Designing a nanobody against an HTH cro/C1-type domain

This site posed a problem of mixed chemistry: charged and polar side chains lay beside a hydrophobic patch spanning a helix and a strand, and a binder had to accommodate both. The target was an HTH cro/C1-type domain-containing protein from Alphaproteobacteria, possibly a single domain of it. All structures and binding effects here were computed, and none was measured.

Target sequence: MLMSGRQCSAARSLLGWSSAQLAEAAKVGQATVKRFEAGDSVRDTSVGAIRAALEEAGLMFIAAGESATTGGEGVRRRT

Starting nanobody: QVQLVESGGRLVQTGGSLRLSCAASGDIFSIEAMGWFRQAPGKEREFVAAIDVEDGTGYYADSVAGRFTISRDNAKNTVALQMNSLKPEDTAIYYCAAIVMEDDDDHTFYWGQGTQVTVSS

Backbone model:
């Protein structure tokens, strides 16, 4: 699942994080987080670092129409 | 302003299922996400699940992923949390939350009054 800037802003808010706190956790500049959330292009490595920081903090993203699996094997629903 | 009303909390046995519901009213057009947090006795409130009201992306805490499913009814501005395979550690007051995202770091959370979920062994 690709993470958008909108999803980034929502995710960090659910964790109670400012853009600065996310930037520190992801080891990127705060300006990079702010640009990403505003819809600007940022490097793929920065998006990856941001997503990894959110996931390490214990947050999982599920795209619309998918569900998290039950039973622990990682089975995903497909169209 | 936004008002949130939760329902559905009750006592269930380990391994059971429960569905929570939350209805939003008031200034609902500014809501960008709705979801659930919980607070167990002696612990800090923690994130459980949320859904983006525009694109339907679900967000889950790792501790509930695969067991809980968040969904919404756009016609009623209602979100539901289906909780399966319940464990005693899921015992908590569950709070509905609505998130209005503002510029920069300003996000406003609106909270319901909470509904008690108790999972017995």
């Amino acid at each position: 699942m690709l993470m958008s800037g909108r999803q980034c802003s929502a995710a960090r808010s659910l964790l109670g994080w400012s853009s600065a706190q996310l930037a520190e956790a992801a080891k990127v500049g705060q300006a990079t987080v702010k640009r990403f959330e505003a819809g600007d292009s940022v490097r793929d490595t920065s998006v990856g670092a941001i997503r990894a920081a959110l996931e390490e903090a214990g947050l999982m993203f599920i795209a619309a129409g998918e569900s998290a699996t039950t039973g622990g094997e990682g089975v995903r629903r497909r169209t | 302003q936004v008002q949130l009303v939760e329902s559905g909390g009750r006592l269930v046995q380990t391994g059971g299922s429960l569905r929570l519901s939350c209805a939003a009213s008031g200034d609902i057009f500014s809501i960008e996400a709705m979801g659930w947090f919980r607070q167990a006795p002696g612990k800090e409130r923690e994130f459980v699940a949320a859904i983006d009201v525009e694109d339907g992306t679900g967000y889950y805490a790792d501790s509930v992923a695969g067991r809980f499913t968040i969904s919404r009814d756009n016609a009623k501005n209602t979100v539901a949390l289906q909780m399966n395979s319940l464990k005693p550690e899921d015992t908590a007051i569950y709070y509905c939350a609505a998130i209005v995202m503002e510029d920069d770091d300003d996000h406003t959370f609106y909270w319901g009054q909470g509904t008690q979920v108790t999972v017995s062994s």

Numbering runs sequentially along each chain and follows no antibody scheme. The starting nanobody served as the first lead.

The first design put serine in place of the binder's Tyr59, a CDR2 residue that lay against target Ala11, Leu14, Leu59 and Phe61. With this substitution, binding was predicted to weaken. No reliable pose emerged, probably because serine was too small and polar to cover that hydrophobic patch.

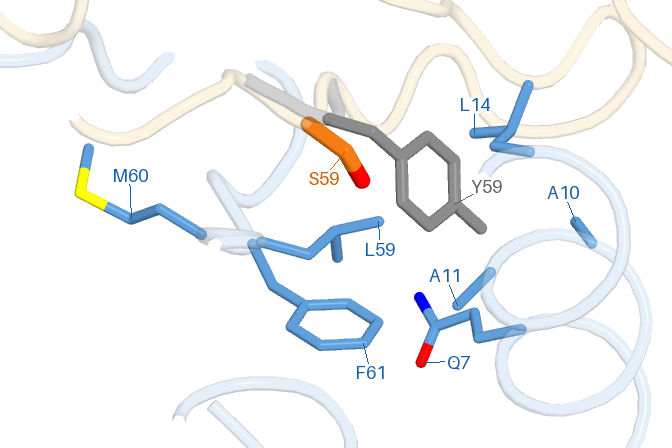
Serine in place of Tyr59, overlaid on the earlier pose near target Ala11, Leu14, Leu59 and Phe61, with the old side chain gray, the new one orange and target residues blue. Here and below, any dashes link polar atoms that lie close in one sampled model; only those that persist from model to model count as bonds in the text.

Next came phenylalanine in place of Gly58, in CDR2, whose backbone hydrogen-bonded to that of target Ile62. This was a predicted improvement and became the current lead. The bond survived, the ring settled against Ile62, and binder Tyr60 reached target Met60, although binder Met101 left target Ala10. Added nonpolar contact along the strand plausibly explained the gain.

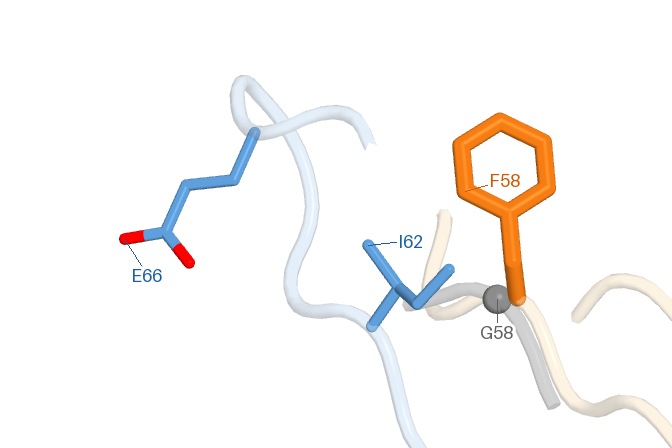
Phenylalanine in place of Gly58, with target Ile62 and Glu66.

Another design combined three CDR2 substitutions: tyrosine in place of Asp52, aspartate in place of Thr57 and asparagine in place of Tyr59. The originals had, respectively, formed a salt bridge with target Arg6, hydrogen-bonded to target Gln7 and covered the hydrophobic patch. The set seemed to hurt predicted binding severely. The pose was uncertain, and no single substitution could be blamed, though both a complementary charge and the ring over the patch were gone.

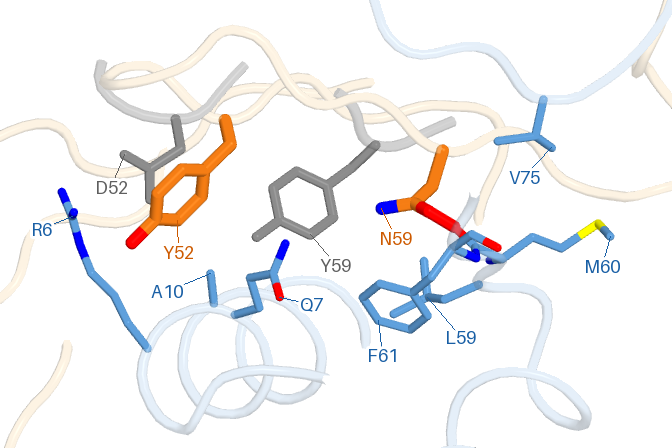
Asparagine in place of Tyr59 and tyrosine in place of Asp52, with target Arg6, Gln7, Leu59 and Phe61.

Glutamate in place of Asp52 was then tried with two CDR3 substitutions, glycine in place of Ile99 and glutamate in place of Asp105. In the current lead, Asp52 paired with target Arg6, Ile99 grazed target Leu14, and Asp105 paired with target Lys34. The variant showed far poorer predicted binding and no dependable pose. Since the charges were preserved, longer acids or a more flexible loop might have been responsible.

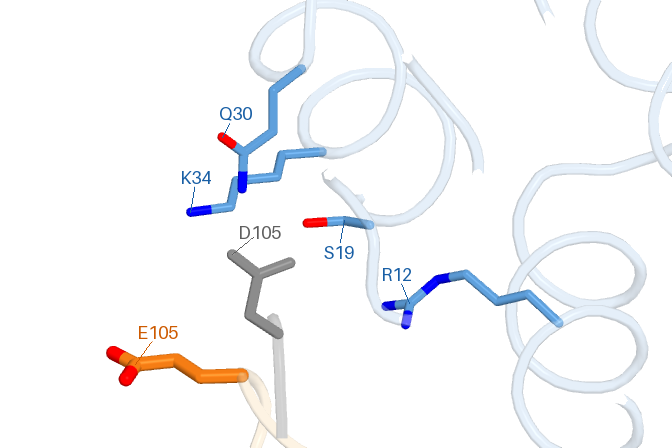
Glutamate in place of Asp105, with target Arg12, Ser19, Gln30 and Lys34.

The following design had only tyrosine in place of Ile99, the residue at the fringe of target Leu14. Carrying it, the binder was expected to bind worse than the current lead. Its placement was uncertain, so contacts offered no explanation; the ring may have fitted poorly at the base of CDR3.

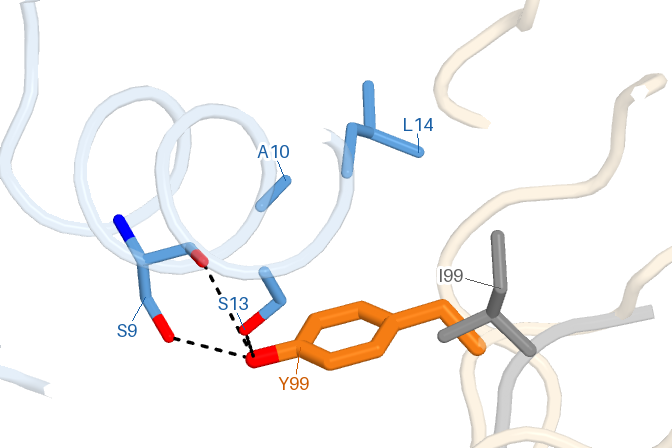
Tyrosine in place of Ile99, with target Ser9, Ala10, Ser13 and Leu14.

Arginine in place of Tyr59 altered the side chain covering target Ala11, Leu14 and Phe61 in the current lead. With it, binding was predicted to weaken greatly. No trustworthy pose was found. Arginine had length, but presumably offered a charge where the patch favored a broad, neutral ring.

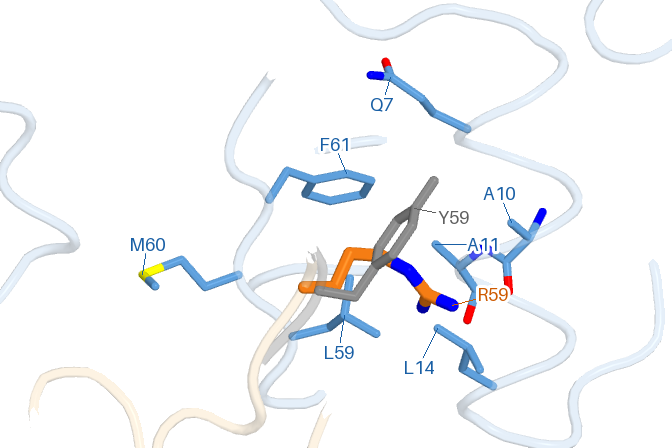
Arginine in place of Tyr59, overlaid on the earlier pose near target Ala11, Leu14 and Phe61.

Valine in place of Tyr59 presented a small hydrocarbon to those same target residues. This was a large predicted setback, again with an unresolved pose. Taken with serine and arginine, it suggested that hydrophobicity alone was insufficient and that tyrosine's reach and flat shape mattered.

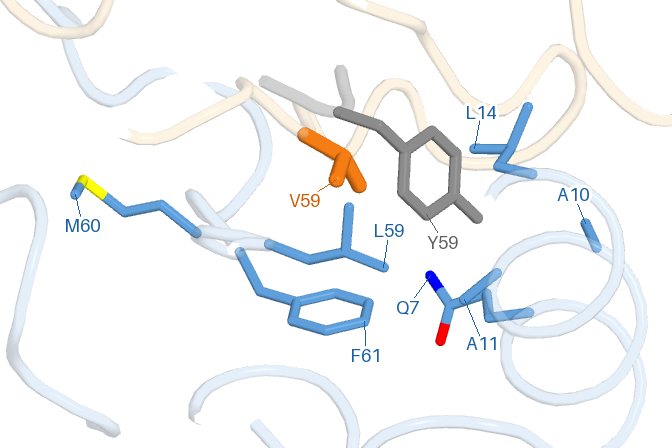
Valine in place of Tyr59, with target Ala11, Leu14, Leu59 and Phe61.

Valine in place of Ala50 enlarged a CDR2 side chain that touched target Leu14. It seemed to hurt computed binding badly. The complex could not be modelled with confidence, but crowding was a reasonable guess, since binder Phe37, Phe47 and Tyr59 also gathered around that leucine.

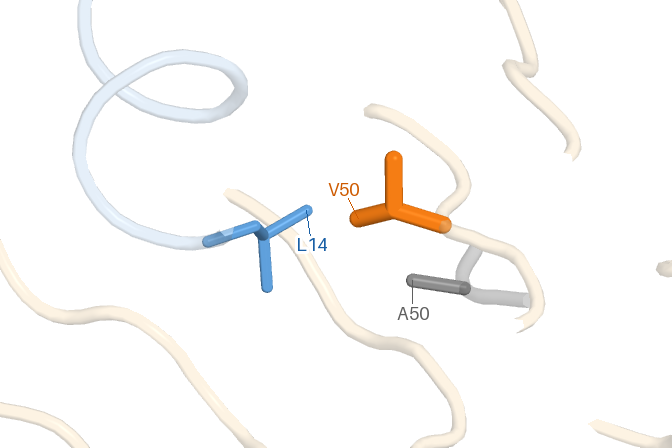
Valine in place of Ala50, with target Leu14.

The next design used methionine in place of Phe58, which met target Ile62 through both backbone and side chain. The variant showed essentially unchanged predicted binding, and the lead kept phenylalanine. Methionine preserved both interactions, though binder Tyr60 lost touch with target Met60. An aromatic ring was apparently unnecessary here.

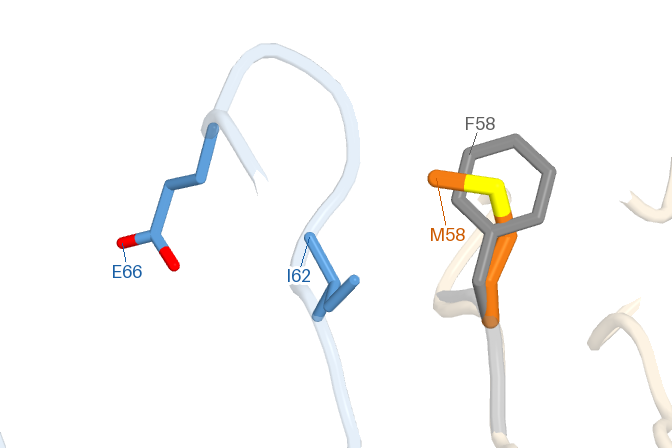
Methionine in place of Phe58, with target Ile62 and Glu66.

Leucine was then introduced in place of Ala50, Phe58 and CDR3's Phe109, which had rested against target Leu14, Ile62 and Ser13, respectively. Carrying all three, the binder was expected to bind far worse than the current lead. It had no convincing pose. Crowding at position 50 would have matched the valine result, but the effects could not be separated.

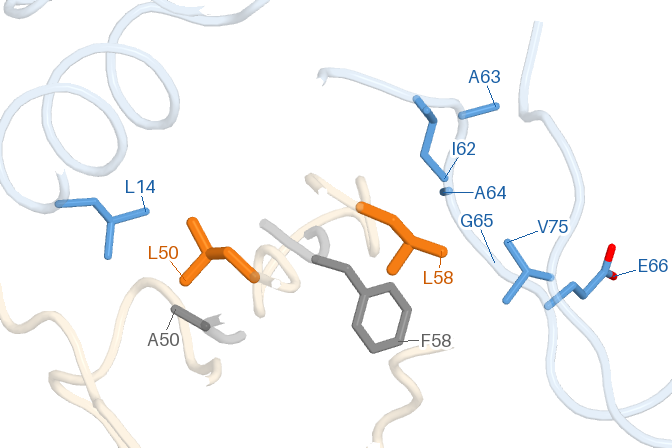
Leucine in place of Phe58 and Ala50, with target residues including Leu14 and Ile62.

Leucine in place of Ala33 changed a CDR1 residue that had made no steady contact with the target. With this substitution, binding was predicted to improve greatly, and the design became the current lead. Leu33 reached target Ala10 and Leu14, probably filling space beside the helix that alanine had left empty. Binder Thr57 gained contact with target Phe61 and Ala63, and binder Met101 with target Arg6, while the side chains of binder Phe58 and Tyr60 drew away from target Ile62.

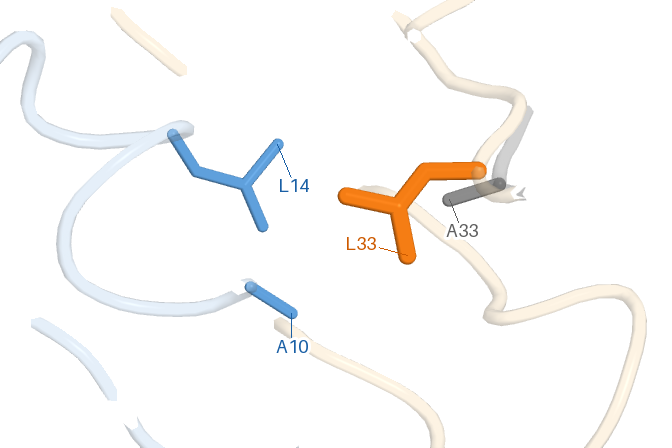
Leucine in place of Ala33, with target Ala10 and Leu14.

A further design combined aspartate in place of Glu32, in CDR1, with asparagine in place of Asp106 and arginine in place of His107, in CDR3. Glu32 had paired with target Arg6, Asp106 had lacked a steady partner, and His107 had leaned on and hydrogen-bonded to target Ser13. The combination was a predicted improvement, and all three entered the current lead. Asp32 kept the salt bridge, Asn106 remained unengaged, and Arg107 bonded to both Ser9 and Ser13 of the target, despite nearing the like charge of target Arg12. Binder Asp52 added close contact with Arg6, binder Asp55 lost its salt bridge there, and binder Tyr60 regained target Ile62. The added hydrogen bonding may have helped, but no substitution was tested alone.

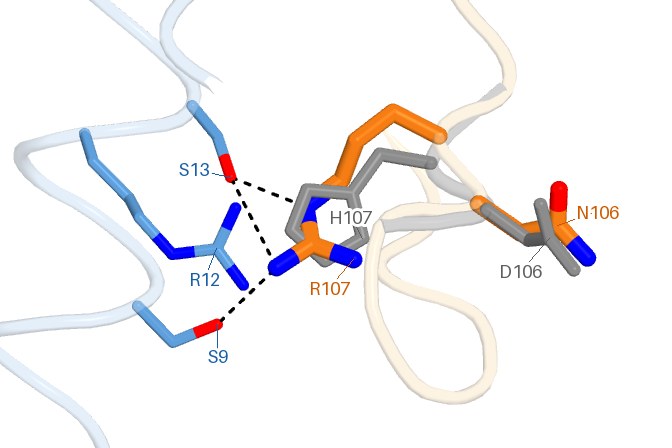
Arginine in place of His107 and asparagine in place of Asp106, with target Ser9, Arg12 and Ser13.

Glutamate in place of Leu33 put an acid where leucine had met target Ala10 and Leu14. It seemed to hurt predicted binding severely. Glu33 touched the same residues, and binder Tyr59 even added contacts with target Leu59 and the Gln7 backbone. The likely cost was stripping water from a carboxylate against nonpolar neighbors: touching the surface did not mean suiting it.

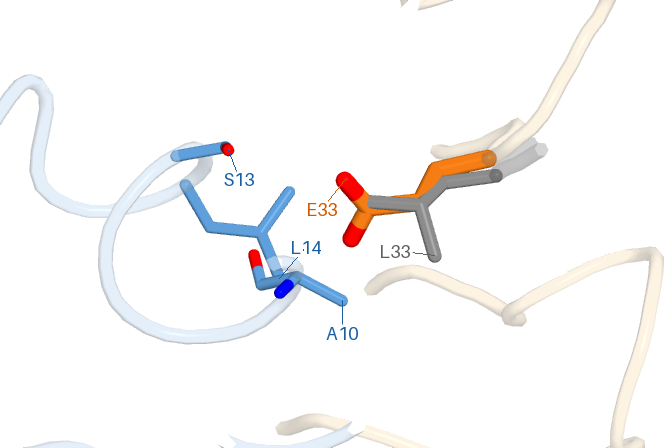
Glutamate in place of Leu33, with target Ala10, Ser13 and Leu14.

Glutamate in place of Asp52, this time alone, lengthened an acid that nestled against target Arg6 and formed a salt bridge with it. The variant showed far poorer predicted binding. The bridge persisted, but the snug contact vanished, as did those of binder Glu54 with Arg6 and binder Thr57 with target Phe61. The extra methylene probably disturbed the seating of CDR2.

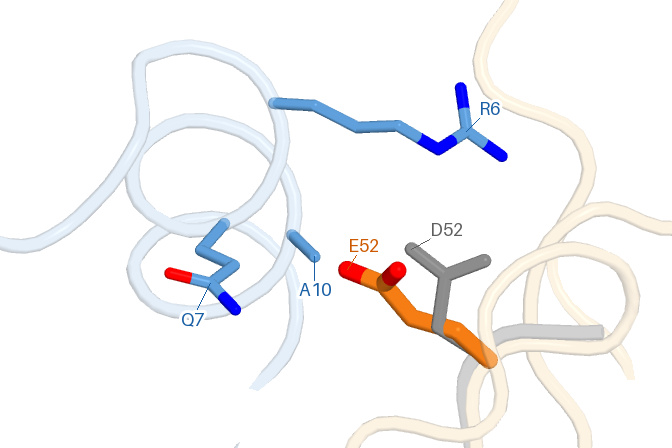
Glutamate in place of Asp52, with target Arg6, Gln7 and Ala10.

Glutamate in place of Asp105 was also tried alone. In the current lead, this aspartate paired with target Arg12, touched target Ser18 and Ser19, and hydrogen-bonded to Ser19. Carrying glutamate, the binder was expected to bind about as well as the lead, which kept aspartate. The salt bridge and hydrogen bonds held, although the close fit against the serines and binder Tyr60's contact with target Ile62 lapsed. This part of CDR3 apparently had room for either acid.

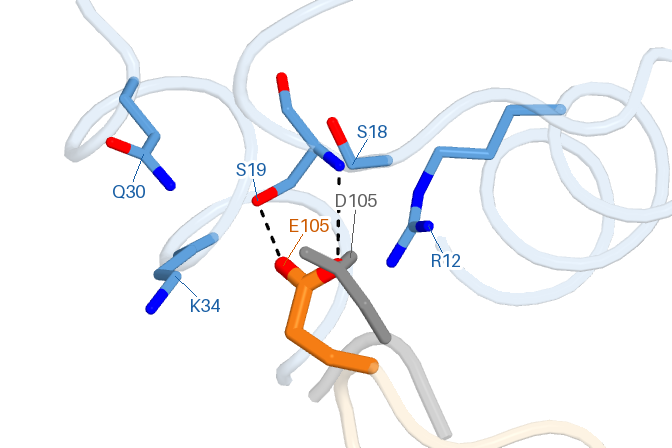
Glutamate in place of Asp105, with target Arg12, Ser18 and Ser19.

Another design brought together tryptophan in place of Asp32, threonine in place of Asp52 and tyrosine in place of Phe58. Both aspartates had paired with target Arg6, and Phe58 had bonded to the backbone of target Ile62. With these substitutions, binding was predicted to weaken greatly. Trp32 lay along target Ser9, Ala10 and Ser13, Thr52 only brushed Ala10, and Tyr58 kept the backbone bond. Binder Glu54 lost contact with Arg6, and binder Met101 with Ser9 and Ala10. Losing the salt bridges to Arg6 was the likeliest cause, though the substitutions' separate shares were unknown.

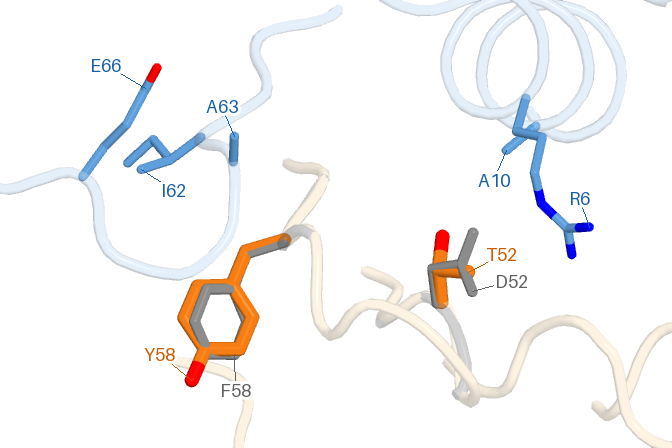
Tyrosine in place of Phe58 and threonine in place of Asp52, with target Arg6, Ala10 and Ile62.

The best design overall carried Asp32, Leu33, Phe58, Asn106 and Arg107. Its interface was modelled with confidence, and its predicted binding was far better than that of the starting nanobody.

Final sequence: QVQLVESGGRLVQTGGSLRLSCAASGDIFSIDLMGWFRQAPGKEREFVAAIDVEDGTFYYADSVAGRFTISRDNAKNTVALQMNSLKPEDTAIYYCAAIVMEDDDNRTFYWGQGTQVTVSS

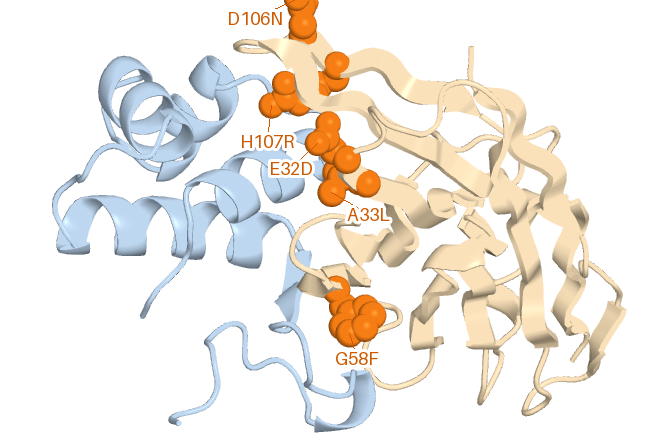
The final complex, with the target pale blue, the binder pale orange and side chains that differ from the start shown as orange spheres.

The predictions favored a closely fitted hydrophobic cover for target Ala10, Ala11, Leu14 and Phe61: leucine at binder position 33, tyrosine at 59, a small alanine at 50 and isoleucine at 99, supported by framework Phe37 and Phe47. Binder residues 58, 60 and 62 formed backbone hydrogen bonds with target Ile62, Met60 and Gly58, and position 58 accepted phenylalanine or methionine.

Around that core, the predictions favored acids facing target Arg6, specifically aspartate at binder position 52 and, less certainly, an acid at 32. Either aspartate or glutamate at 105 suited target Arg12 and Ser19. A hydrogen-bond donor at 107 complemented target Ser9 and Ser13, although arginine's own benefit was unproven. They disfavored a negative charge at 33, small or charged replacements at 59, added bulk at 50, tyrosine at 99 and a longer acid at 52.